Researcher: The binder covers a patch of strands and loops on a DUF4365 domain-containing protein from Bacillales.

The target sequence is: MLTDEHIKEGLSLAYVSAVAHMAGMDYTQPKFDYGIDGTISEIKVRPDGRRCPNGFKVEFQLKSTVNLSMDSKYITYNLDSKNYNDLVETEIGTPRILIVFYLPRDRNHWLNLSESELVLKHCAWWTCLYGNTPTRNVSKKTVQIPRDQLFDVSALQKIIRDIRGGRFYASL

The starting binder, a helical miniprotein, is: GKEEKEIYKKLKEYAEYVKKNKVEGSLDELHLKYITEMMKEYGDVMDDKLMDALYEEFKKLMQ

Backbone model:
């Protein structure tokens, strides 16, 4: 039997996978865990109709939690300091984002099914920490994520569009 | 520690206020409001272990 922590992690990956596939993009996981949980890659339709990855992609760290704070402007999450420092790094070839998936505390509300719908609660928010000052904190660093940065299909499409246009960091 | 004791004191006061004034909301919604206020002052000490314990205590207080 999976632990509750592993179940929550699996549900967060399902959320990200659903968003990526609805955006028409590929989703992959690395073979080895060095702080990046996955990559979402654009698929180009070439003039001859053939579909291929075009190299425009975003890496992500994915966190699932029942523990965050929420006001009118921000989601606040306590991120592991090592993960925070990975995400601020600027000597990188592929842009990286943090995705935080929020679940209710009652596991009976995590996933509900009927003939008409599948409901996975609640949702995720995203941010980019590129170029922020590394933390000297030993354990945790508090991260504020704009509450309007819901991780949905249109957000992902904009992220990749900005990466392809070379303006992703300027647009933050 | 001293901060943790104050956080638990405020949780008890909050639970009493919610019950006395019949504040509307689910258990989770009410708890989220408390956590959001505590994160403003005590964010550095609000790890997962403490936040899970506060939820269990809030649930007990709201019985």
């Amino acid at each position: 039997m999976l632990t509750d922590e592993h179940i929550k992690e699996g549900l967060s990956l399902a959320y990200v996978s659903a968003v990526a596939h609805m955006a028409g993009m590929d989703y992959t996981q690395p073979k080895f865990d060095y702080g990046i949980d996955g990559t979402i890659s654009e698929i180009k339709v070439r003039p001859d109709g053939r579909r291929c990855p075009n190299g425009f992609k975003v890496e992500f760290q994915l966190k699932s939690t029942v523990n965050l704070s929420m006001d009118s402007k921000y989601i606040t999450y306590n991120l592991d300091s090592k993960n925070y420092n990975d995400l601020v790094e600027t000597e990188i070839g592929t842009p990286r984002i943090l995705i935080v998936f929020y679940l209710p505390r009652d596991r009976n509300h995590w996933l509900n099914l009927s003939e008409s719908e599948l409901v996975l609660k609640h949702c995720a928010w995203w941010t980019c920490l590129y170029g922020n000052t590394p933390t000297r904190n030993v354990s945790k660093k508090t991260v504020q994520i704009p509450r309007d940065q819901l991780f949905d299909v249109s957000a992902l499409q904009k992220i990749i569009r900005d990466i392809r246009g070379g303006r992703f960091y300027a647009s933050l | 520690g001293k901060e943790e004791k104050e956080i638990y004191k405020k949780l008890k006061e909050y639970a009493e206020y919610v019950k006395k004034n019949k504040v509307e909301g689910s258990l989770d919604e009410l708890h989220l409001k408390y956590i959001t206020e505590m994160m403003k002052e005590y964010g550095d000490v609000m790890d997962d272990k403490l936040m899970d314990a506060l939820y269990e205590e809030f649930k007990k207080l709201m019985q």

How do they meet?

Modeller: These structures and outcomes all come from structure prediction, not measurement, and real binding may differ. Residues I number up to 63 are the binder's, and higher ones are the target's. The binder's second helix lies against target Ser69 and Met70, the following loop reaches Asn78, and the third helix faces Asn67 and Arg105. The start is our first running best.

Researcher: Would D52Q count as an affinity-maturing swap?

Modeller: No, it is predicted to erode affinity severely. Asp52, in the third helix, hydrogen-bonds to target Asn67 and forms a salt bridge with Arg105. Glutamine is longer and uncharged, which may upset both, but the variant has no reliable placement to inspect.

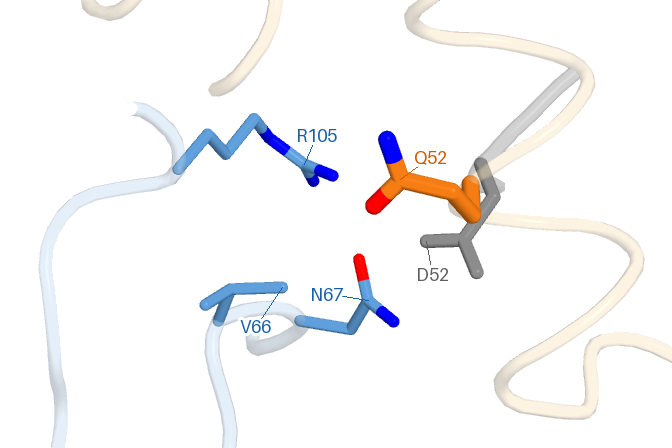
D52Q near target Val66, Asn67 and Arg105, with the old side chain gray, the new one orange and target residues blue. Dashes in these pictures mark polar contacts in a single prediction; the text counts only contacts that most of the models share.

Researcher: Which way does D52T with Y55G shift affinity?

Modeller: Sharply downward, in the prediction. Threonine removes the charge at 52, while glycine removes the Tyr55 ring that rests against target Arg105 and may loosen the third helix. No dependable complex emerges, and neither swap can be blamed alone.

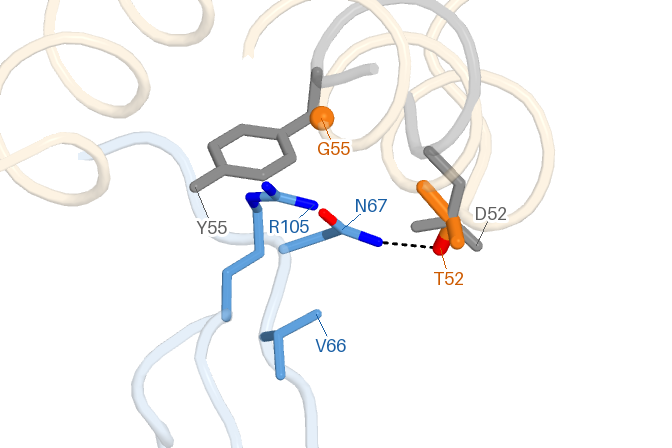
D52T and Y55G near target Val66, Asn67 and Arg105.

Researcher: Is M51L with Y55Q an improvement on the running best?

Modeller: No, it is a large predicted step backward. Met51, also in the third helix, leans on target Asn67. Branched leucine may fit there less well, and glutamine lacks tyrosine's broad face for Arg105. The binder's position becomes uncertain, so either could be responsible.

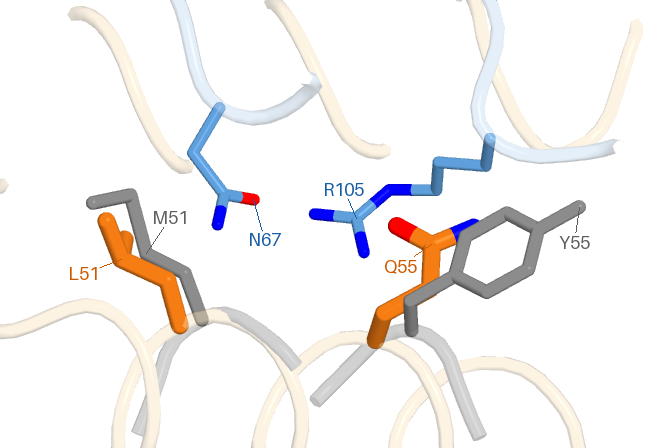
M51L and Y55Q near target Asn67 and Arg105.

Researcher: True or false: L32N would favor binding.

Modeller: True, with a large predicted gain. Leu32, in the second helix, rests on target Met70. Asn32 instead sits against Leu68 and hydrogen-bonds to its backbone, to Tyr102 and to Arg105. Binder Asp28 also engages Arg105, while Asp52 loses its salt bridge and Met46 its bond to Asn78. A small amide, able to donate and accept hydrogen bonds, seems to suit this polar spot. This variant becomes the running best.

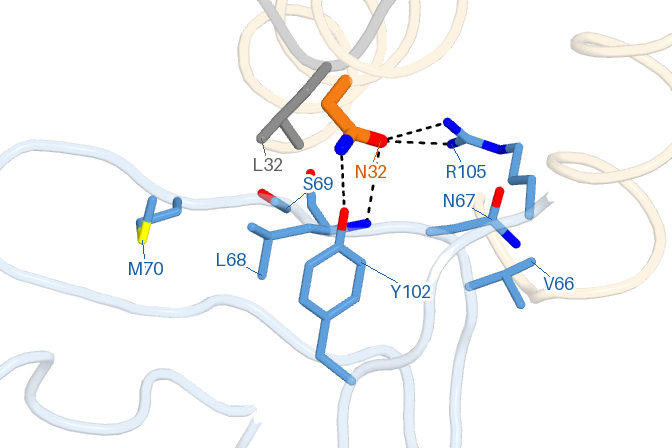
L32N among target Leu68, Met70, Tyr102 and Arg105.

Researcher: Does N32Y mature affinity further?

Modeller: No, computed affinity falls steeply, and the binder finds no trustworthy fit. Tyrosine's ring is probably too bulky for the space by target Leu68, and its hydroxyl too far out to replace asparagine's bonds.

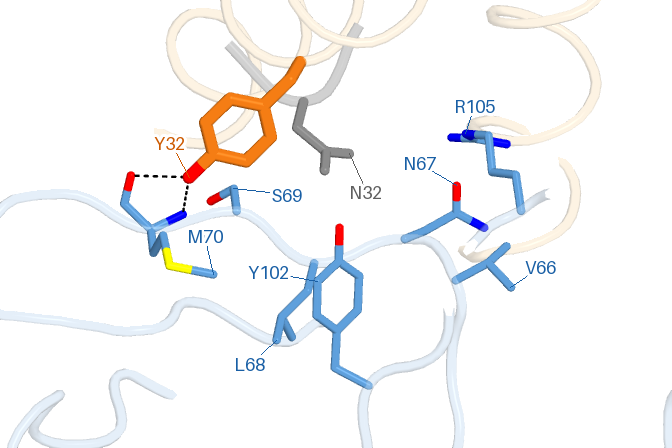
N32Y near target Leu68, Tyr102 and Arg105.

Researcher: Predict the direction for N32E with D48E.

Modeller: Downward; affinity likely drops. Glu32 still touches target Leu68 but loses asparagine's hydrogen bonds, and Asp28 loses bonds to Arg105. In the third helix, Glu48 bonds to Thr65 and Asn67 just as Asp48 does. I suspect position 32, since glutamate cannot donate to a backbone carbonyl, but the swaps are not separated.

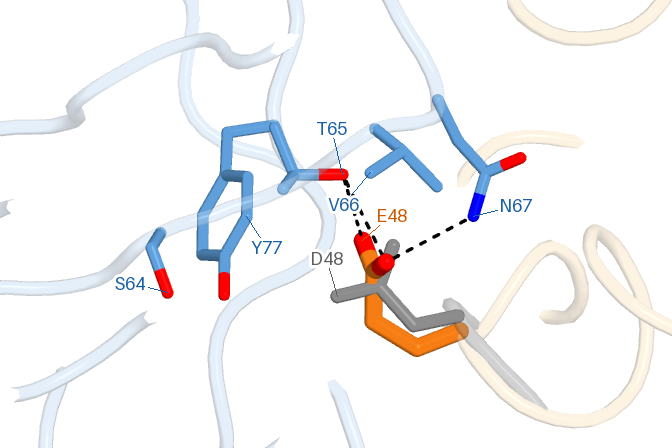
D48E near target Thr65, Asn67 and Tyr77.

Researcher: Does N32F improve on the running best?

Modeller: No, the predicted setback is large. Phenylalanine offers no side-chain hydrogen bonds to target Leu68, Tyr102 or Arg105. As with tyrosine, the docking is unreliable, which suggests that a ring does not fit.

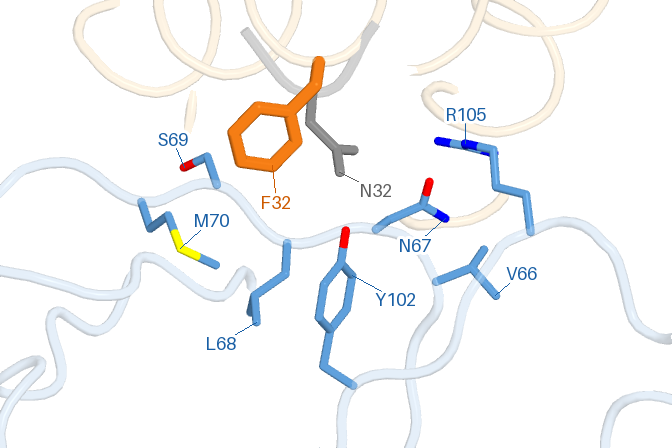
N32F near target Leu68, Tyr102 and Arg105.

Researcher: True or false: I35H would favor binding.

Modeller: False; it is expected to disfavor binding strongly. Ile35, in the second helix, lies against target Asn67, and histidine touches Ser69 as well. However, binder Asp28 and His31 lose contacts with Arg105. The ring may nudge the helix out of its better position.

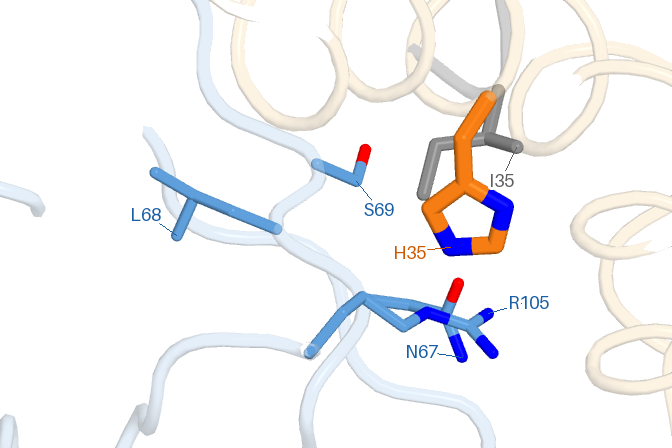
I35H near target Asn67, Ser69 and Arg105.

Researcher: Is D48S affinity-maturing?

Modeller: No, predicted affinity stays about flat. Serine gives up Asp48's hydrogen bonds to target Thr65 and Asn67, and Asp28 and Asn32 lose some bonds to Arg105. The contacts do not explain why this costs so little.

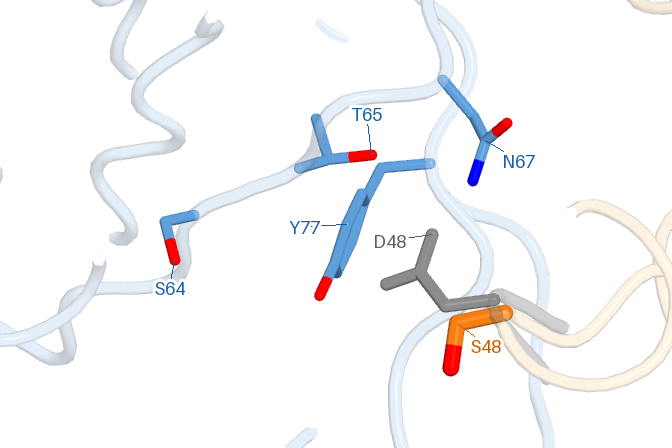
D48S near target Thr65, Asn67 and Tyr77.

Researcher: Where does G43L take affinity?

Modeller: Far downward, by the prediction. Gly43, in the binder's loop, bonds through its backbone to target Asn78. Leucine instead meets Asn137 and Lys140, the binder shifts, and Asp28 and His31 lose contacts with Arg105. Glycine probably permits a turn or close approach that leucine cannot.

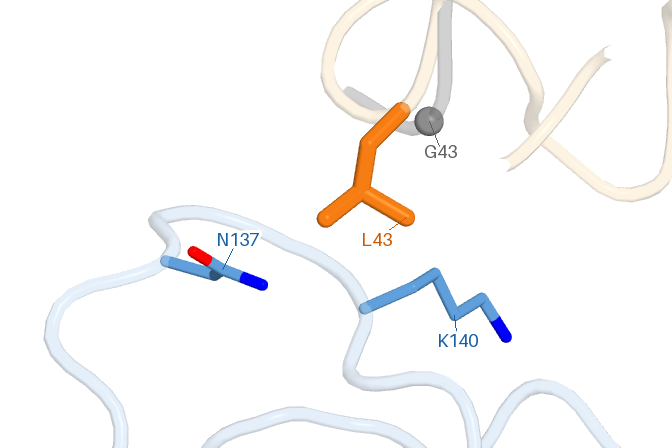
G43L near target Asn137 and Lys140, with the old binder laid onto the new pose.

Researcher: Is D28N better than the running best?

Modeller: No, they are predicted to be roughly equal. Asp28, in the second helix, holds target Arg105 through a salt bridge and backbone hydrogen bonds. Asn28 keeps a hydrogen bond to it. His31 and Asn32 let go of that arginine, but Asp52 regains its salt bridge, which may compensate.

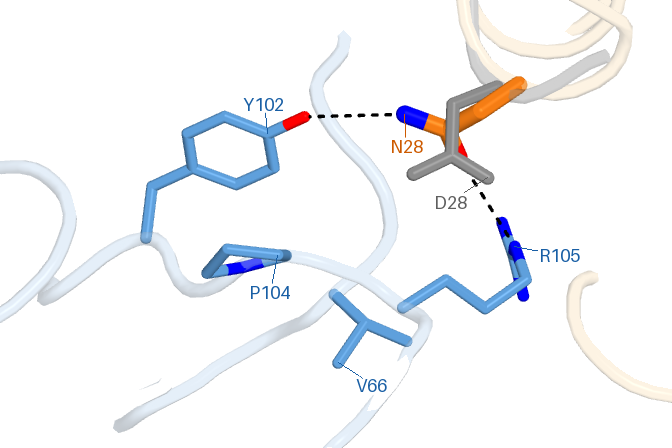
D28N near target Tyr102, Pro104 and Arg105.

Researcher: True or false: M46Y would favor binding.

Modeller: False; modelled binding is much weaker. Met46, in the loop, only grazes target Asn78. Tyr46 makes a backbone hydrogen bond there, but Asp48 and Asp52 lose their bonds to Asn67, and Asp48 its bond to Thr65. The ring may displace the third helix.

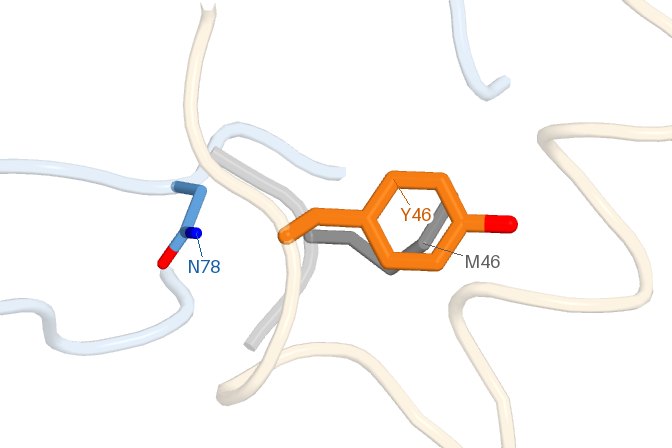
M46Y beside target Asn78.

Researcher: Would G43L with V45Y mature affinity?

Modeller: No, a heavy loss is predicted, with no settled binding position. In the loop, Gly43 bonds to target Asn78 and Val45 just brushes it. G43L fares badly alone, so I can say only that the larger tyrosine does not rescue it.

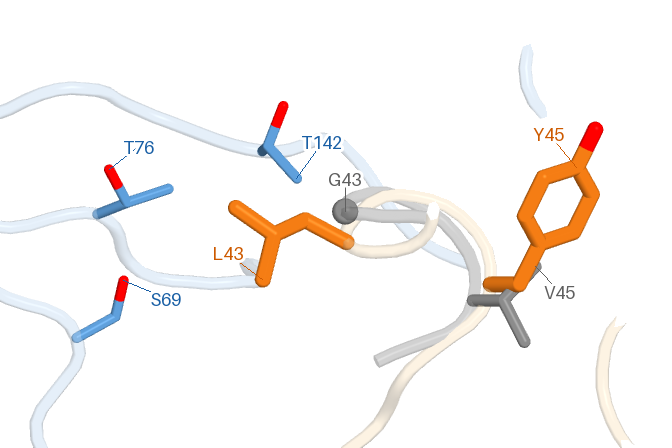
G43L and V45Y near target Ser69, Thr76 and Thr142, with the variant laid onto the earlier design's pose.

Researcher: Which direction does N32I move affinity?

Modeller: Downward; affinity likely falls. Isoleucine keeps contact with target Leu68 but loses the hydrogen bonds, and Asp28 loses contacts with Arg105, although Asp52 recovers its salt bridge. Filling the space is apparently not enough without asparagine's amide.

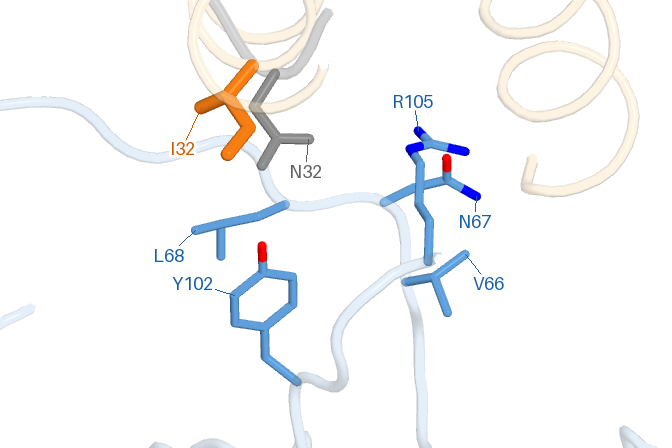
N32I near target Leu68, Tyr102 and Arg105.

Researcher: Is D44E an improvement?

Modeller: Yes, a predicted improvement. Asp44, in the loop, hydrogen-bonds to target Asn78, Asn137 and Thr142. Glu44 keeps only the bonds to Thr142, but lies along the strand from Lys140 to Thr142. Its extra length probably helps it reach, and nearby lysines suit its charge. Met39 gains contact with Tyr77 and Asn78, and Met46 bonds to Asn78 again, while Asp48 releases Thr65. This is the new running best.

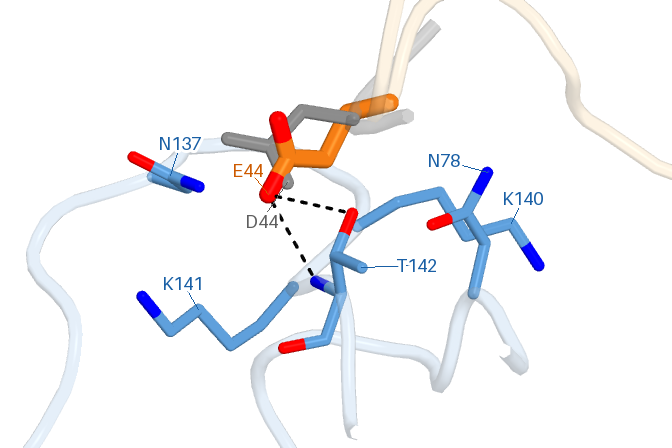
D44E near target Asn78, Asn137, Lys140, Lys141 and Thr142.

Researcher: True or false: M39T would favor binding.

Modeller: False; it is expected to disfavor binding. Met39 stretches from the second helix across target Ser69, Thr76, Tyr77 and Asn78. Threonine reaches only Ser69 and Thr76. The lost coverage probably outweighs the salt bridge that Asp52 regains with Arg105.

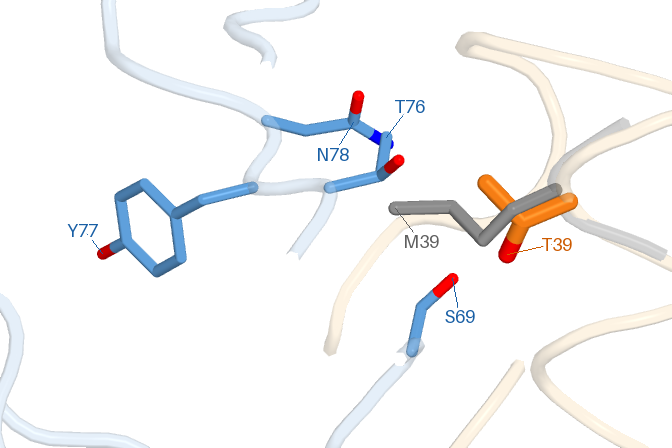
M39T near target Ser69, Thr76, Tyr77 and Asn78.

Researcher: Would K9A with D48E mature affinity?

Modeller: Yes, predicted affinity rises, and both swaps carry forward. Position 9, in the first helix, makes no lasting target contact as lysine or alanine, though alanine may steady the helix. The longer Glu48 keeps the bond to target Asn67 and restores the one to Thr65, while Met39 loses Tyr77. Neither swap appears alone, so the credit cannot be assigned.

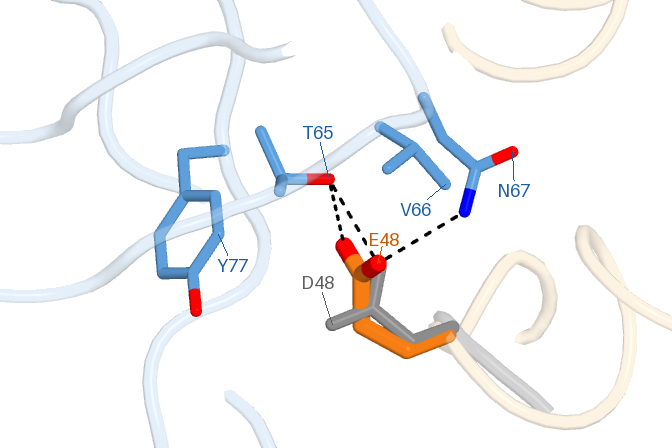
D48E near target Thr65, Asn67 and Tyr77.

Researcher: Which design is best overall?

Modeller: The one carrying K9A, L32N, D44E and D48E. Its interface is confidently modelled, and it is predicted to bind far better than the start.

Its sequence is: GKEEKEIYAKLKEYAEYVKKNKVEGSLDELHNKYITEMMKEYGEVMDEKLMDALYEEFKKLMQ

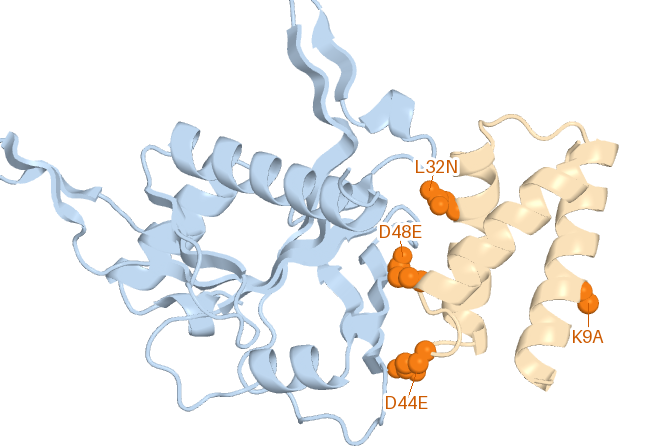
The whole final complex, with the target pale blue, the binder pale orange and side chains that differ from the start as orange spheres.

Researcher: What does this target want from a binder?

Modeller: The predictions favor a small amide at binder position 32, bonding to the backbone of target Leu68 and to Tyr102. Leucine, isoleucine and especially aromatic rings do worse there. They also favor a long, flexible methionine at 39 across Ser69, Thr76 and Asn78, glycine at 43 beside Asn78, and glutamate at 44 along Lys140 to Thr142.

Arg105 takes a polar partner at 28, either aspartate or asparagine. In the third helix, Asp52 facing Asn67 looks worth keeping, as do Met51 and Tyr55, though those two change only alongside other swaps. Position 48 seems more tolerant, with glutamate reaching Thr65 and Asn67.

The predictions argue against rings at 35 and 46 and leucine at 43. Each makes a new local contact while the binder loses its hold elsewhere, so judge a swap by the whole interface.